Side chain changes in a minibinder against a DUF4166 protein

A tryptophan on a loop of the DUF4166 domain-containing protein from Pseudomonadota offers its broad indole ring to a binding partner. It belongs to a largely nonpolar site, which a 63-residue minibinder meets with two helices. All structures and outcomes described here are computed, and none has been confirmed by experiment.

Target sequence: MLGEAFADLAAPVRALHASSGPPCWQGQCVVSRGSHPLARLCAWAARLPPAGQGVPTTVQFQRRSDQEIWTRRFGAAAMRSRMWPHHGRLRERLGLVQFDFGLSVSNGGIVWNTLGVRVFGLLPLPAAWFAGVHCLESADALGRYTFDVQASLPWIGPVVRYQGWLLPG

Starting binder sequence: SELERHLVMMQTALGIDMVGYDEAVANPKPPDTPEPLAEAKRLYNAVKADIEALKAKIARANQ

Modelled complex:
Amino acid sequence: MLGEAFADLAAPVRALHASSGPPCWQGQCVVSRGSHPLARLCAWAARLPPAGQGVPTTVQFQRRSDQEIWTRRFGAAAMRSRMWPHHGRLRERLGLVQFDFGLSVSNGGIVWNTLGVRVFGLLPLPAAWFAGVHCLESADALGRYTFDVQASLPWIGPVVRYQGWLLPG
Amino acid sequence: SELERHLVMMQTALGIDMVGYDEAVANPKPPDTPEPLAEAKRLYNAVKADIEALKAKIARANQ
Repeated sequence: MLGEAFADLAAPVRALHASSGPPCWQGQCVVSRGSHPLARLCAWAARLPPAGQGVPTTVQFQRRSDQEIWTRRFGAAAMRSRMWPHHGRLRERLGLVQFDFGLSVSNGGIVWNTLGVRVFGLLPLPAAWFAGVHCLESADALGRYTFDVQASLPWIGPVVRYQGWLLPG
Repeated sequence: SELERHLVMMQTALGIDMVGYDEAVANPKPPDTPEPLAEAKRLYNAVKADIEALKAKIARANQ
């Protein structure tokens, strides 16, 4: 997906995405949630983690030649998704929703920009509804892999934000 | 208009979330807790009320 830009990633970001890299990572995150009733219902339906500090966080990768399966756990909440490249974009299927992301490398990290969303595998939704979905992967001063994921909806406001760090292991 | 786009998004999001709710009701995990479903139902009712208020606002704007 990143081609030659892969070499420009900070060491922990590169290690997480390496095909021969450790399949299990763990750490902690801080989770915040929005207050609008629809935002809360969306988070419930998507099984997003409840708000908290110091939330135990794990990511497990099942890496194949044509796709990856990511199992992310935040405390007791689990998010399982399937990821694969599609026409130069990263496609992620998470439950009923399917995202197409553009990836770019910036300051040794990866920025994910939402380019399209479908529901039920087929029905496209307006991309403008998902302009507030952002993912940033990076490294901190201690050399740890970091993530900052935030999602908001127009008119409704924030749905979730989770940010933290991971180490192999 | 802006209000109508807001309404369409709310209705669409609610519809998608209720598919997940219906699946949870049909396939409960043992032991299933009524509190997660009860909270989802409370939120559904709150969203329905917001949608009705938005419809009324649109109706007033069209007078």

The binder's first helix runs from that tryptophan, Trp155, past target Trp129 and Leu38 toward Phe120 and Trp44. Its second helix lies against target Pro37, Arg40, Leu41 and Trp44. Every mutation is in the binder, and each variant is made from and compared with the best design so far.

Changing His6 to Trp, Met9 to Ile and Ala40 to Leu brings a large decline in predicted affinity. Originally His6 rests on target Trp155, Met9 on Trp129, Trp155 and Ile156, and Ala40 on Trp44. The variant cannot be placed reliably on the target. The new shapes may fit poorly against the tryptophans, but no one mutation can be blamed.

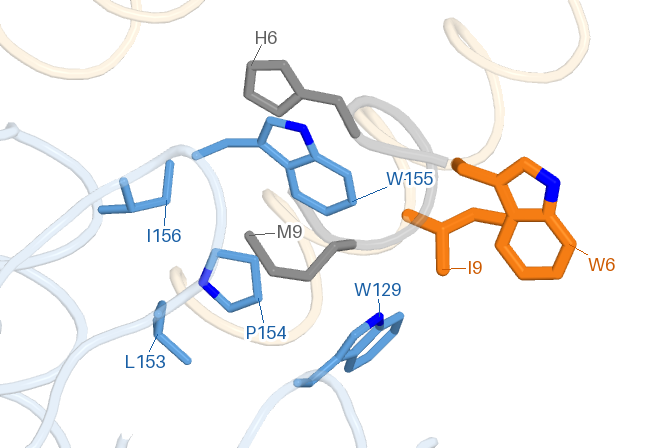
Met9 to Ile and His6 to Trp, laid onto the earlier pose near target Trp129, Trp155 and Ile156, with old side chains gray, new ones orange and target residues blue. Throughout, dashed lines are the polar contacts of just the one model drawn; some don't hold up in repeat predictions, and the text doesn't count them.

Introducing Asp17 to Asn, Val19 to Tyr and Pro36 to Ala leaves predicted affinity about the same. Asn17 still touches target Leu41 and Cys42, but loses Ala45 and a hydrogen bond to the Cys42 backbone. Tyr19 covers target Leu96 and Phe120 as valine does, and position 36 only grazes target Trp44 either way. The mutations are not kept.

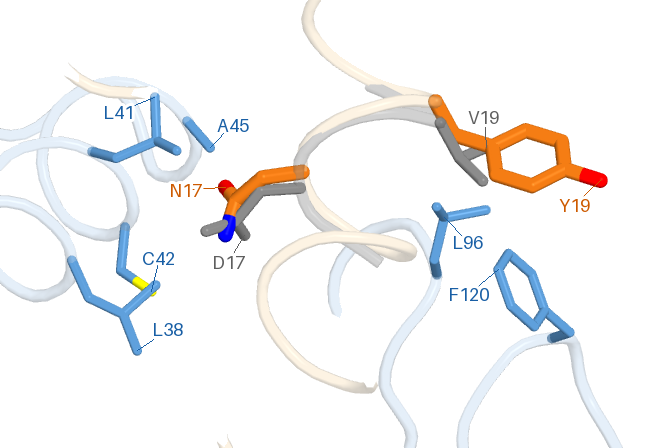
Asp17 to Asn and Val19 to Tyr, with target Leu41, Cys42, Ala45, Leu96 and Phe120.

If Val8 to Ile is applied, binding is expected to stay roughly flat. The extra carbon turns a glancing contact with target Trp129 into real packing, yet this apparently adds little, and valine stays.

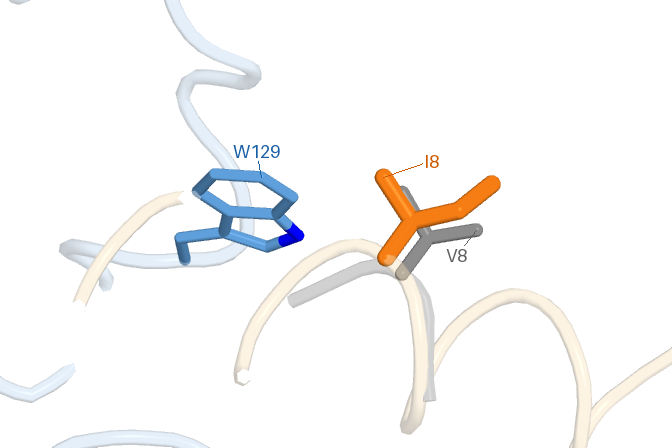
Val8 to Ile beside target Trp129.

Once Leu43 is changed to Ala, the modelled interaction is severely undermined. Leucine reaches from the second helix to target Pro37, Arg40 and Leu41, and without it no dependable complex emerges. A methyl group is probably too short to span this stretch of target helix.

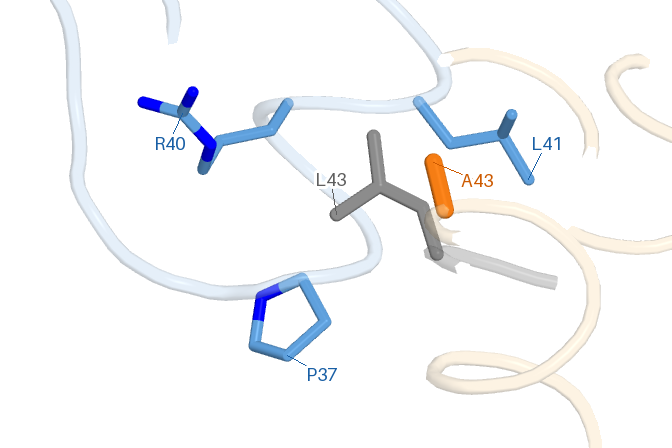
Leu43 to Ala, superimposed on the earlier pose, with target Pro37, Arg40 and Leu41.

With Met10 to Val, Val19 to Glu and Leu37 to Met, the predicted hold on the target is far looser. Met10 had met target Leu38 and Ile156, Val19 target Leu96 and Phe120, and Leu37 target Trp44; the new placement is uncertain. A shorter residue at 10 and a charge against the nonpolar patch at 19 are both plausible causes.

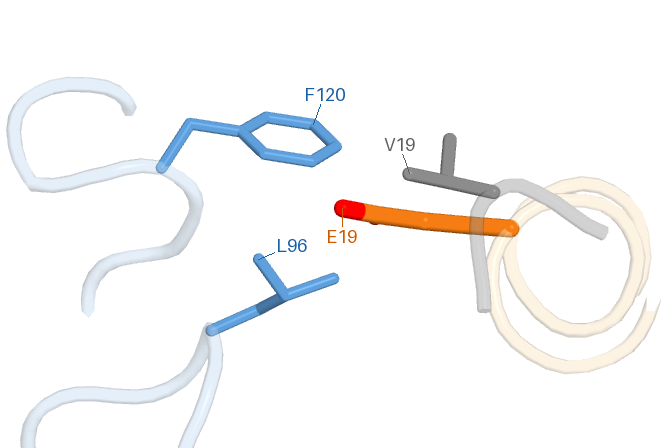
Val19 to Glu, laid onto the earlier pose, with target Leu96 and Phe120.

His6 to Phe alone produces a steep decline in computed affinity. Histidine lies against target Trp155, whereas the phenylalanine variant finds no convincing bound arrangement. An aromatic ring is evidently not enough, and histidine's smaller size or polar nitrogens may matter.

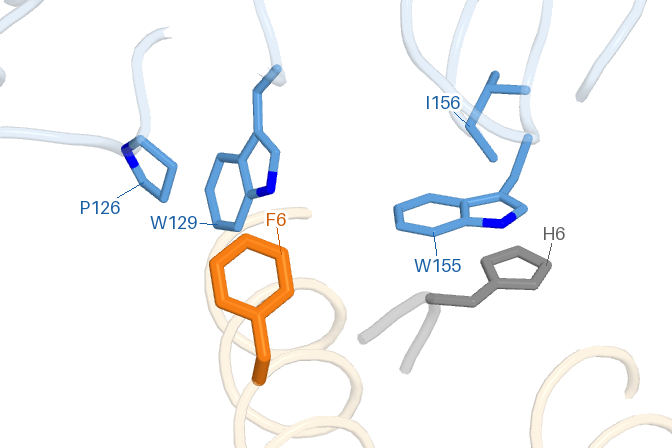
His6 to Phe, overlaid on the earlier pose, with target Trp129, Trp155 and Ile156.

Introducing Leu37 to Val, Ala46 to Gly and Asp50 to Met into the second helix keeps predicted affinity roughly level. Val37 nearly loses target Trp44, and Gly46 gives up target Pro37. Met50, however, settles against target His36 and Pro37, which aspartate only brushes. Gains and losses may cancel, and the starting design remains the reference.

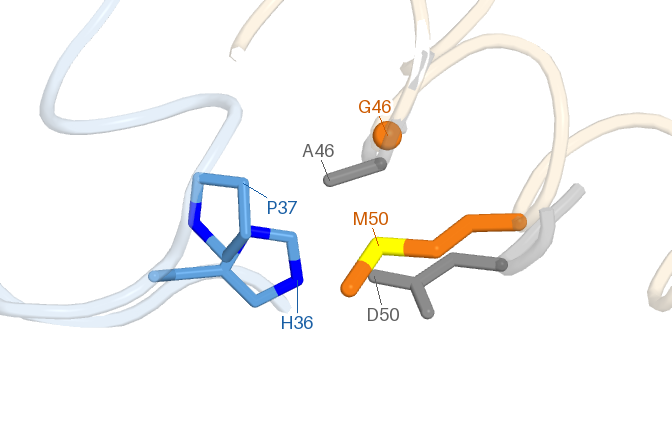
Asp50 to Met and Ala46 to Gly, with target His36 and Pro37.

If Asp17 to Gly, Val19 to Tyr and Pro36 to Ala are applied, predicted binding goes down. Positions 19 and 36 keep their contacts, but Gly17 loses the hydrogen bond and all steady packing with target Leu41, Cys42 and Ala45. Only position 17 separates this variant from the earlier Asn17 combination, so the decline traces to glycine, which probably leaves that surface uncovered and may also loosen the helix.

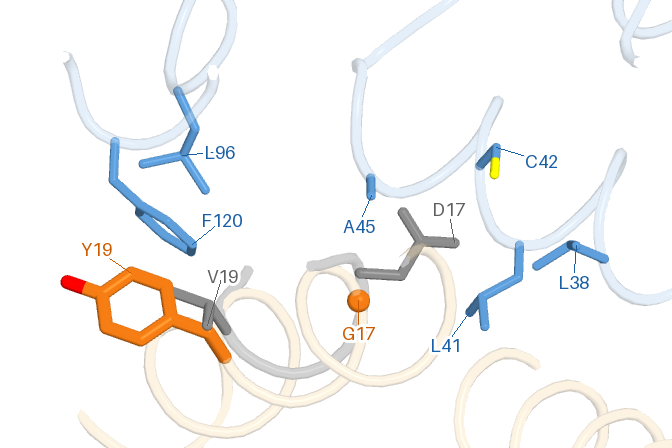
Asp17 to Gly and Val19 to Tyr, with target Leu41, Cys42, Ala45, Leu96 and Phe120.

Once Gly20 is changed to Val, the modelled interaction is strengthened. Glycine, in the first helix, scarcely reaches target Trp44, while valine fits against both Trp44 and Ala45. Its two methyl groups probably fill a gap over nonpolar surface. Val20 is carried forward.

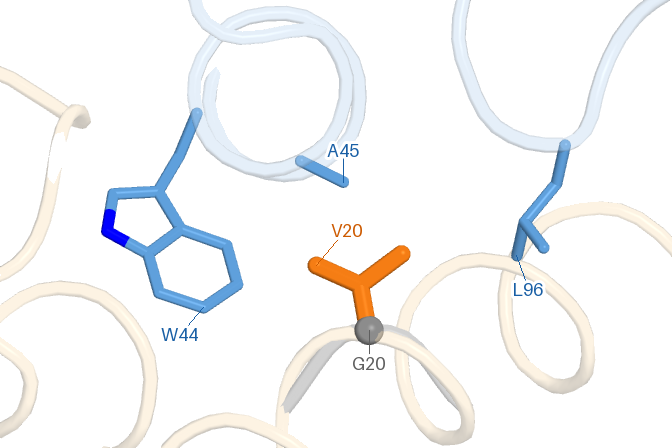
Gly20 to Val, with target Trp44, Ala45 and Leu96.

Judged against this new best design, the Val19 to Tyr variant has a far looser predicted hold. Valine contacts target Leu96 and Phe120, but the tyrosine variant has no reliable placement. Tyr19 sat on the same patch in earlier combinations, so its effect seems to depend on the surrounding sequence in a way the contacts do not explain.

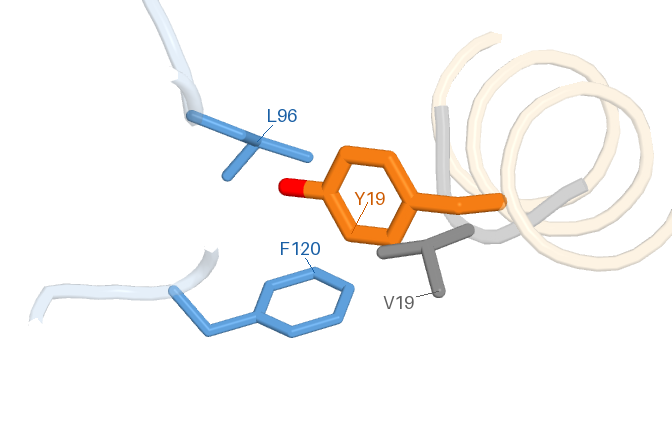
Val19 to Tyr, laid onto the earlier pose, with target Leu96 and Phe120.

Asp50 to Asn gives a large drop in predicted affinity. Aspartate only skims target His36 and Pro37, yet replacing it with the neutral amide leaves the complex poorly defined. These faint contacts cannot account for the result, particularly as uncharged methionine was tolerated in an earlier combination.

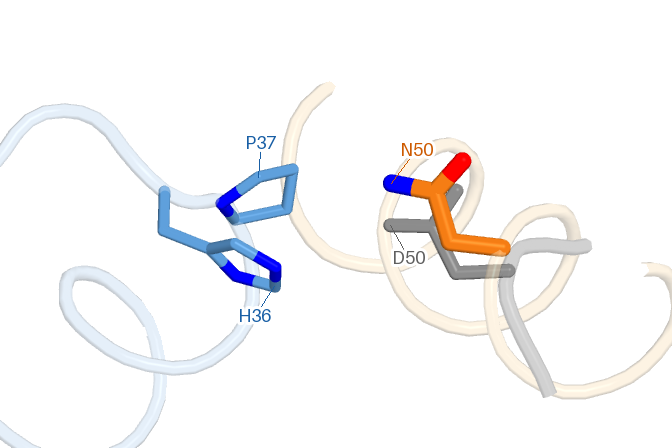
Asp50 to Asn, superimposed on the earlier pose, with target His36 and Pro37.

Introducing Ala13 to Leu, Val19 to Tyr and Tyr44 to Ile raises predicted affinity. Where Ala13 touches only target Leu38, Leu13 also reaches Cys42, Trp129 and Leu153. Binder Ile44 sits against target Leu41, which tyrosine hardly met, and Tyr19 retains target Leu96 and Phe120. The added nonpolar packing appears to outweigh the loss of Asp17's hydrogen bond and of Leu37's contact with target Trp44. Since Tyr19 alone was unfavorable, the gain needs Leu13, Ile44 or both, though their shares are unknown. All three mutations are carried forward.

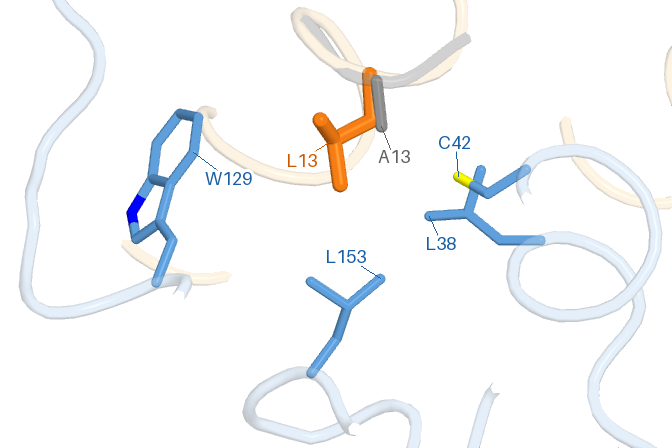
Ala13 to Leu among target Leu38, Cys42, Trp129 and Leu153.

If His6 to Ser, Met9 to Glu and Asp17 to Pro are applied, binding is expected to fall sharply. The old residues cover target Trp155, Trp129, Leu41 and their neighbors, and the variant yields no trustworthy complex. Serine offers less surface, glutamate brings charge among nonpolar groups, and proline disrupts helices, so any of them could contribute.

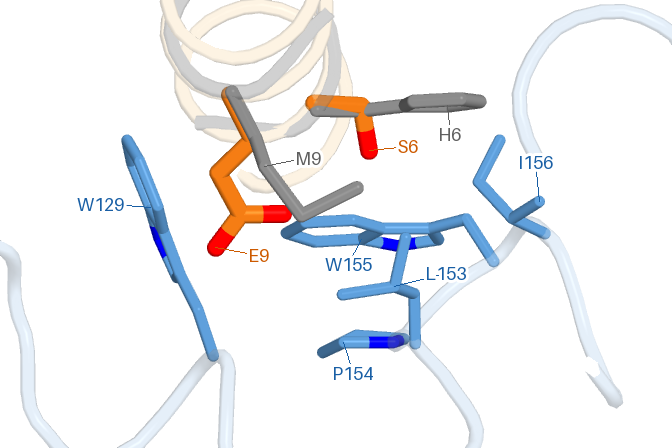
Met9 to Glu and His6 to Ser, overlaid on the earlier pose, with target Trp129, Trp155 and Ile156.

Once Ala40 is changed to Leu, the computed interaction is greatly weakened. Both residues touch target Trp44, but binder Arg5 now loses target Trp155, and binder Asp17 loses target Ala45. Extra bulk on the second helix may shift the first out of position.

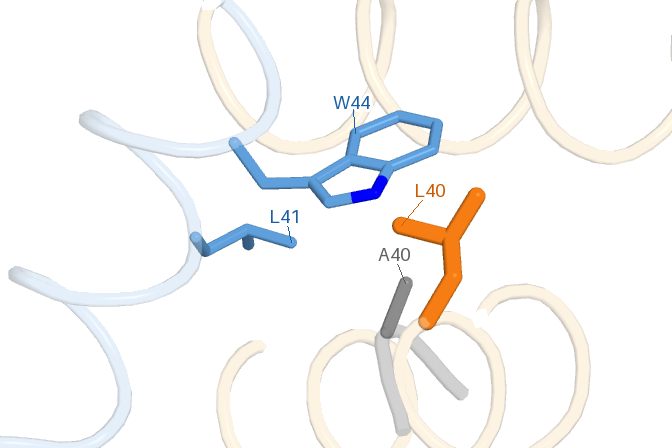
Ala40 to Leu, with target Leu41 and Trp44.

With Tyr21 to Glu, the predicted hold is looser. Glutamate still meets target Trp44, but binder Ala24 no longer does. New contacts elsewhere, including a salt bridge from binder Glu35 to target Arg33, do not compensate. An aromatic ring probably suits the indole better than a carboxylate does.

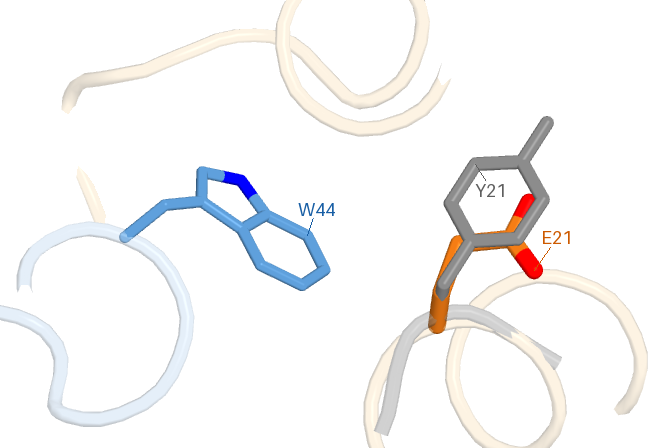
Tyr21 to Glu beside target Trp44.

Met10 to Ile causes a large decline in modelled affinity. Methionine spans target Leu38 and Ile156, while the isoleucine variant has no well-defined position on the target. Isoleucine, like the valine tried earlier in combination, branches next to the backbone, which suggests that this spot needs a long, flexible chain.

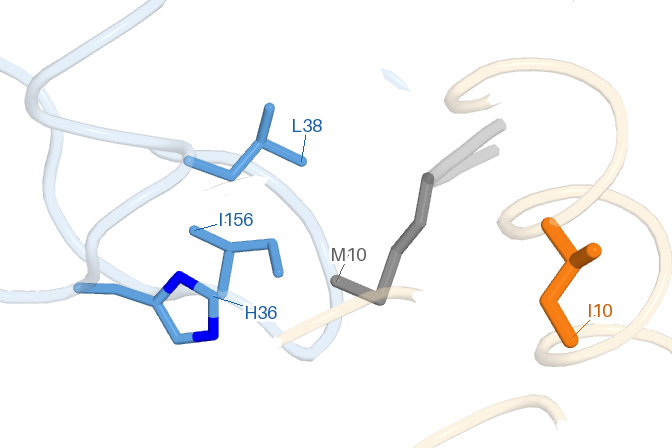
Met10 to Ile, laid onto the earlier pose, with target His36, Leu38 and Ile156.

Introducing Met9 to Trp greatly lowers predicted affinity. Tryptophan keeps methionine's contacts with target Trp129, Pro154, Trp155 and Ile156 and adds Leu38 and Leu153. However, binder Glu2 and Arg5 both leave target Trp155, and the Glu2 hydrogen bond disappears. The large ring seems to gain its contacts by prying away the start of the helix.

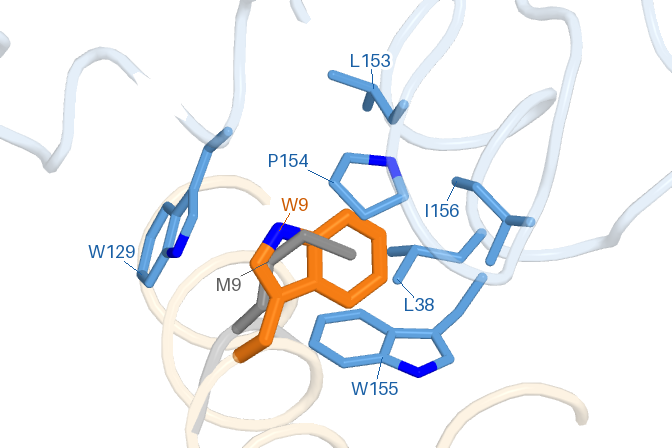
Met9 to Trp, with target Leu38, Trp129, Leu153 and Trp155.

If Met9 to Trp, Ile16 to Leu and Ile44 to Tyr are applied together, computed binding falls steeply. Leu16 meets target Val119 and Phe120 as isoleucine does, and binder Tyr44 largely withdraws from target Leu41. Binder Asp17 regains its hydrogen bond, but Glu2 and Arg5 again lose target Trp155, suggesting that the other mutations do not relieve the crowding from Trp9.

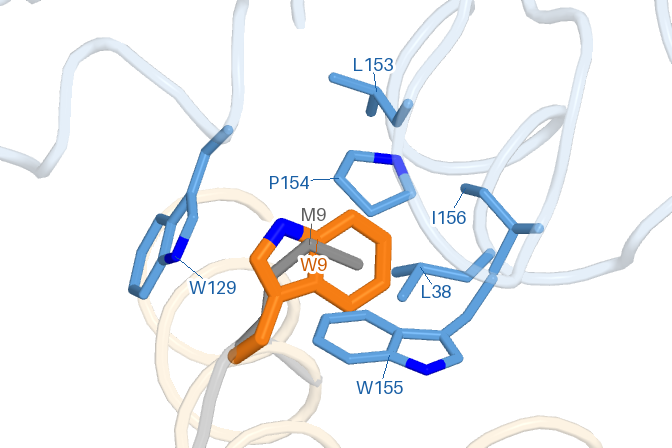
Met9 to Trp in the combined variant, with target Trp129, Pro154, Trp155 and Ile156.

Once His6 is changed to Glu, the predicted interaction is weakened. Glutamate remains against target Trp155, and binder Glu39 gains a salt bridge with target Arg40, so the contacts alone do not explain the loss. It is smaller than the loss with phenylalanine on the starting design, hinting that a compact, polar ring suits this position.

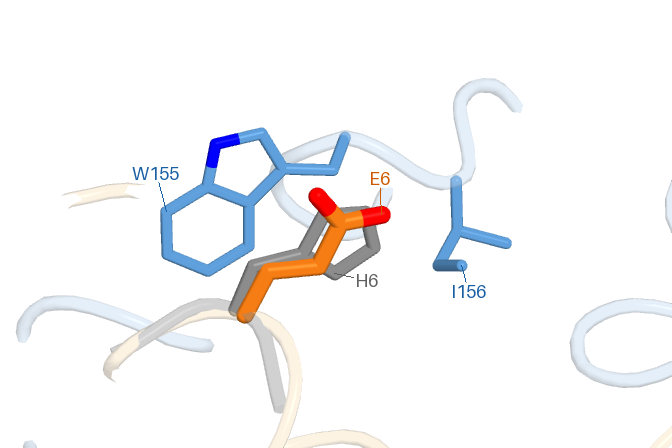
His6 to Glu, with target Trp155 and Ile156.

The best design overall carries Ala13 to Leu, Val19 to Tyr, Gly20 to Val and Tyr44 to Ile. It is predicted to bind far better than the start, and its interface is modelled with confidence.

Final binder sequence: SELERHLVMMQTLLGIDMYVYDEAVANPKPPDTPEPLAEAKRLINAVKADIEALKAKIARANQ

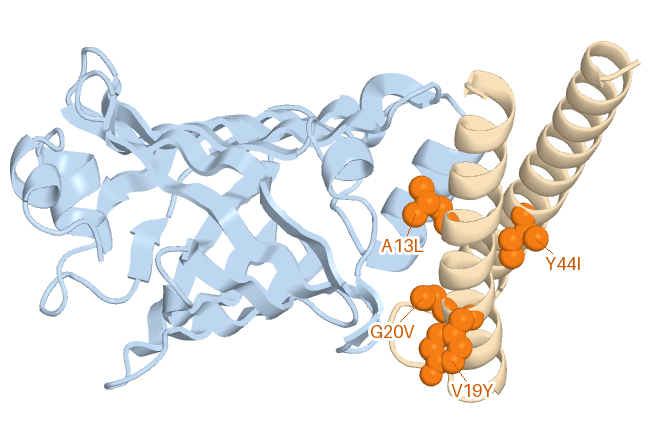
The whole final complex, with the target pale blue, the binder pale orange and side chains that differ from the start as orange spheres.

The predictions favor a binder that covers this target's nonpolar surface with closely sized side chains. Around target Trp155 and Ile156, they favor histidine at binder position 6 and flexible methionines at 9 and 10, with Glu2 and Arg5 able to reach the indole. Farther along the first helix, they favor valine at 20 and tyrosine at 21 against target Trp44, and a side chain such as aspartate or asparagine at 17, whose hydrogen bond appears dispensable. Binder Leu13, Tyr19 and Ile44 are favored as a set. On the second helix, position 40 is best kept small, 43 as leucine and 50 as aspartate rather than asparagine.

The predictions argue against added bulk at 9 or 40, phenylalanine or glutamate at 6, branching near the backbone at 10, glycine at 17, glutamate at 21, and Tyr19 added alone beside Val20. A larger side chain seems to help where there is room for it, and to cost predicted affinity where it displaces the contacts with target Trp155.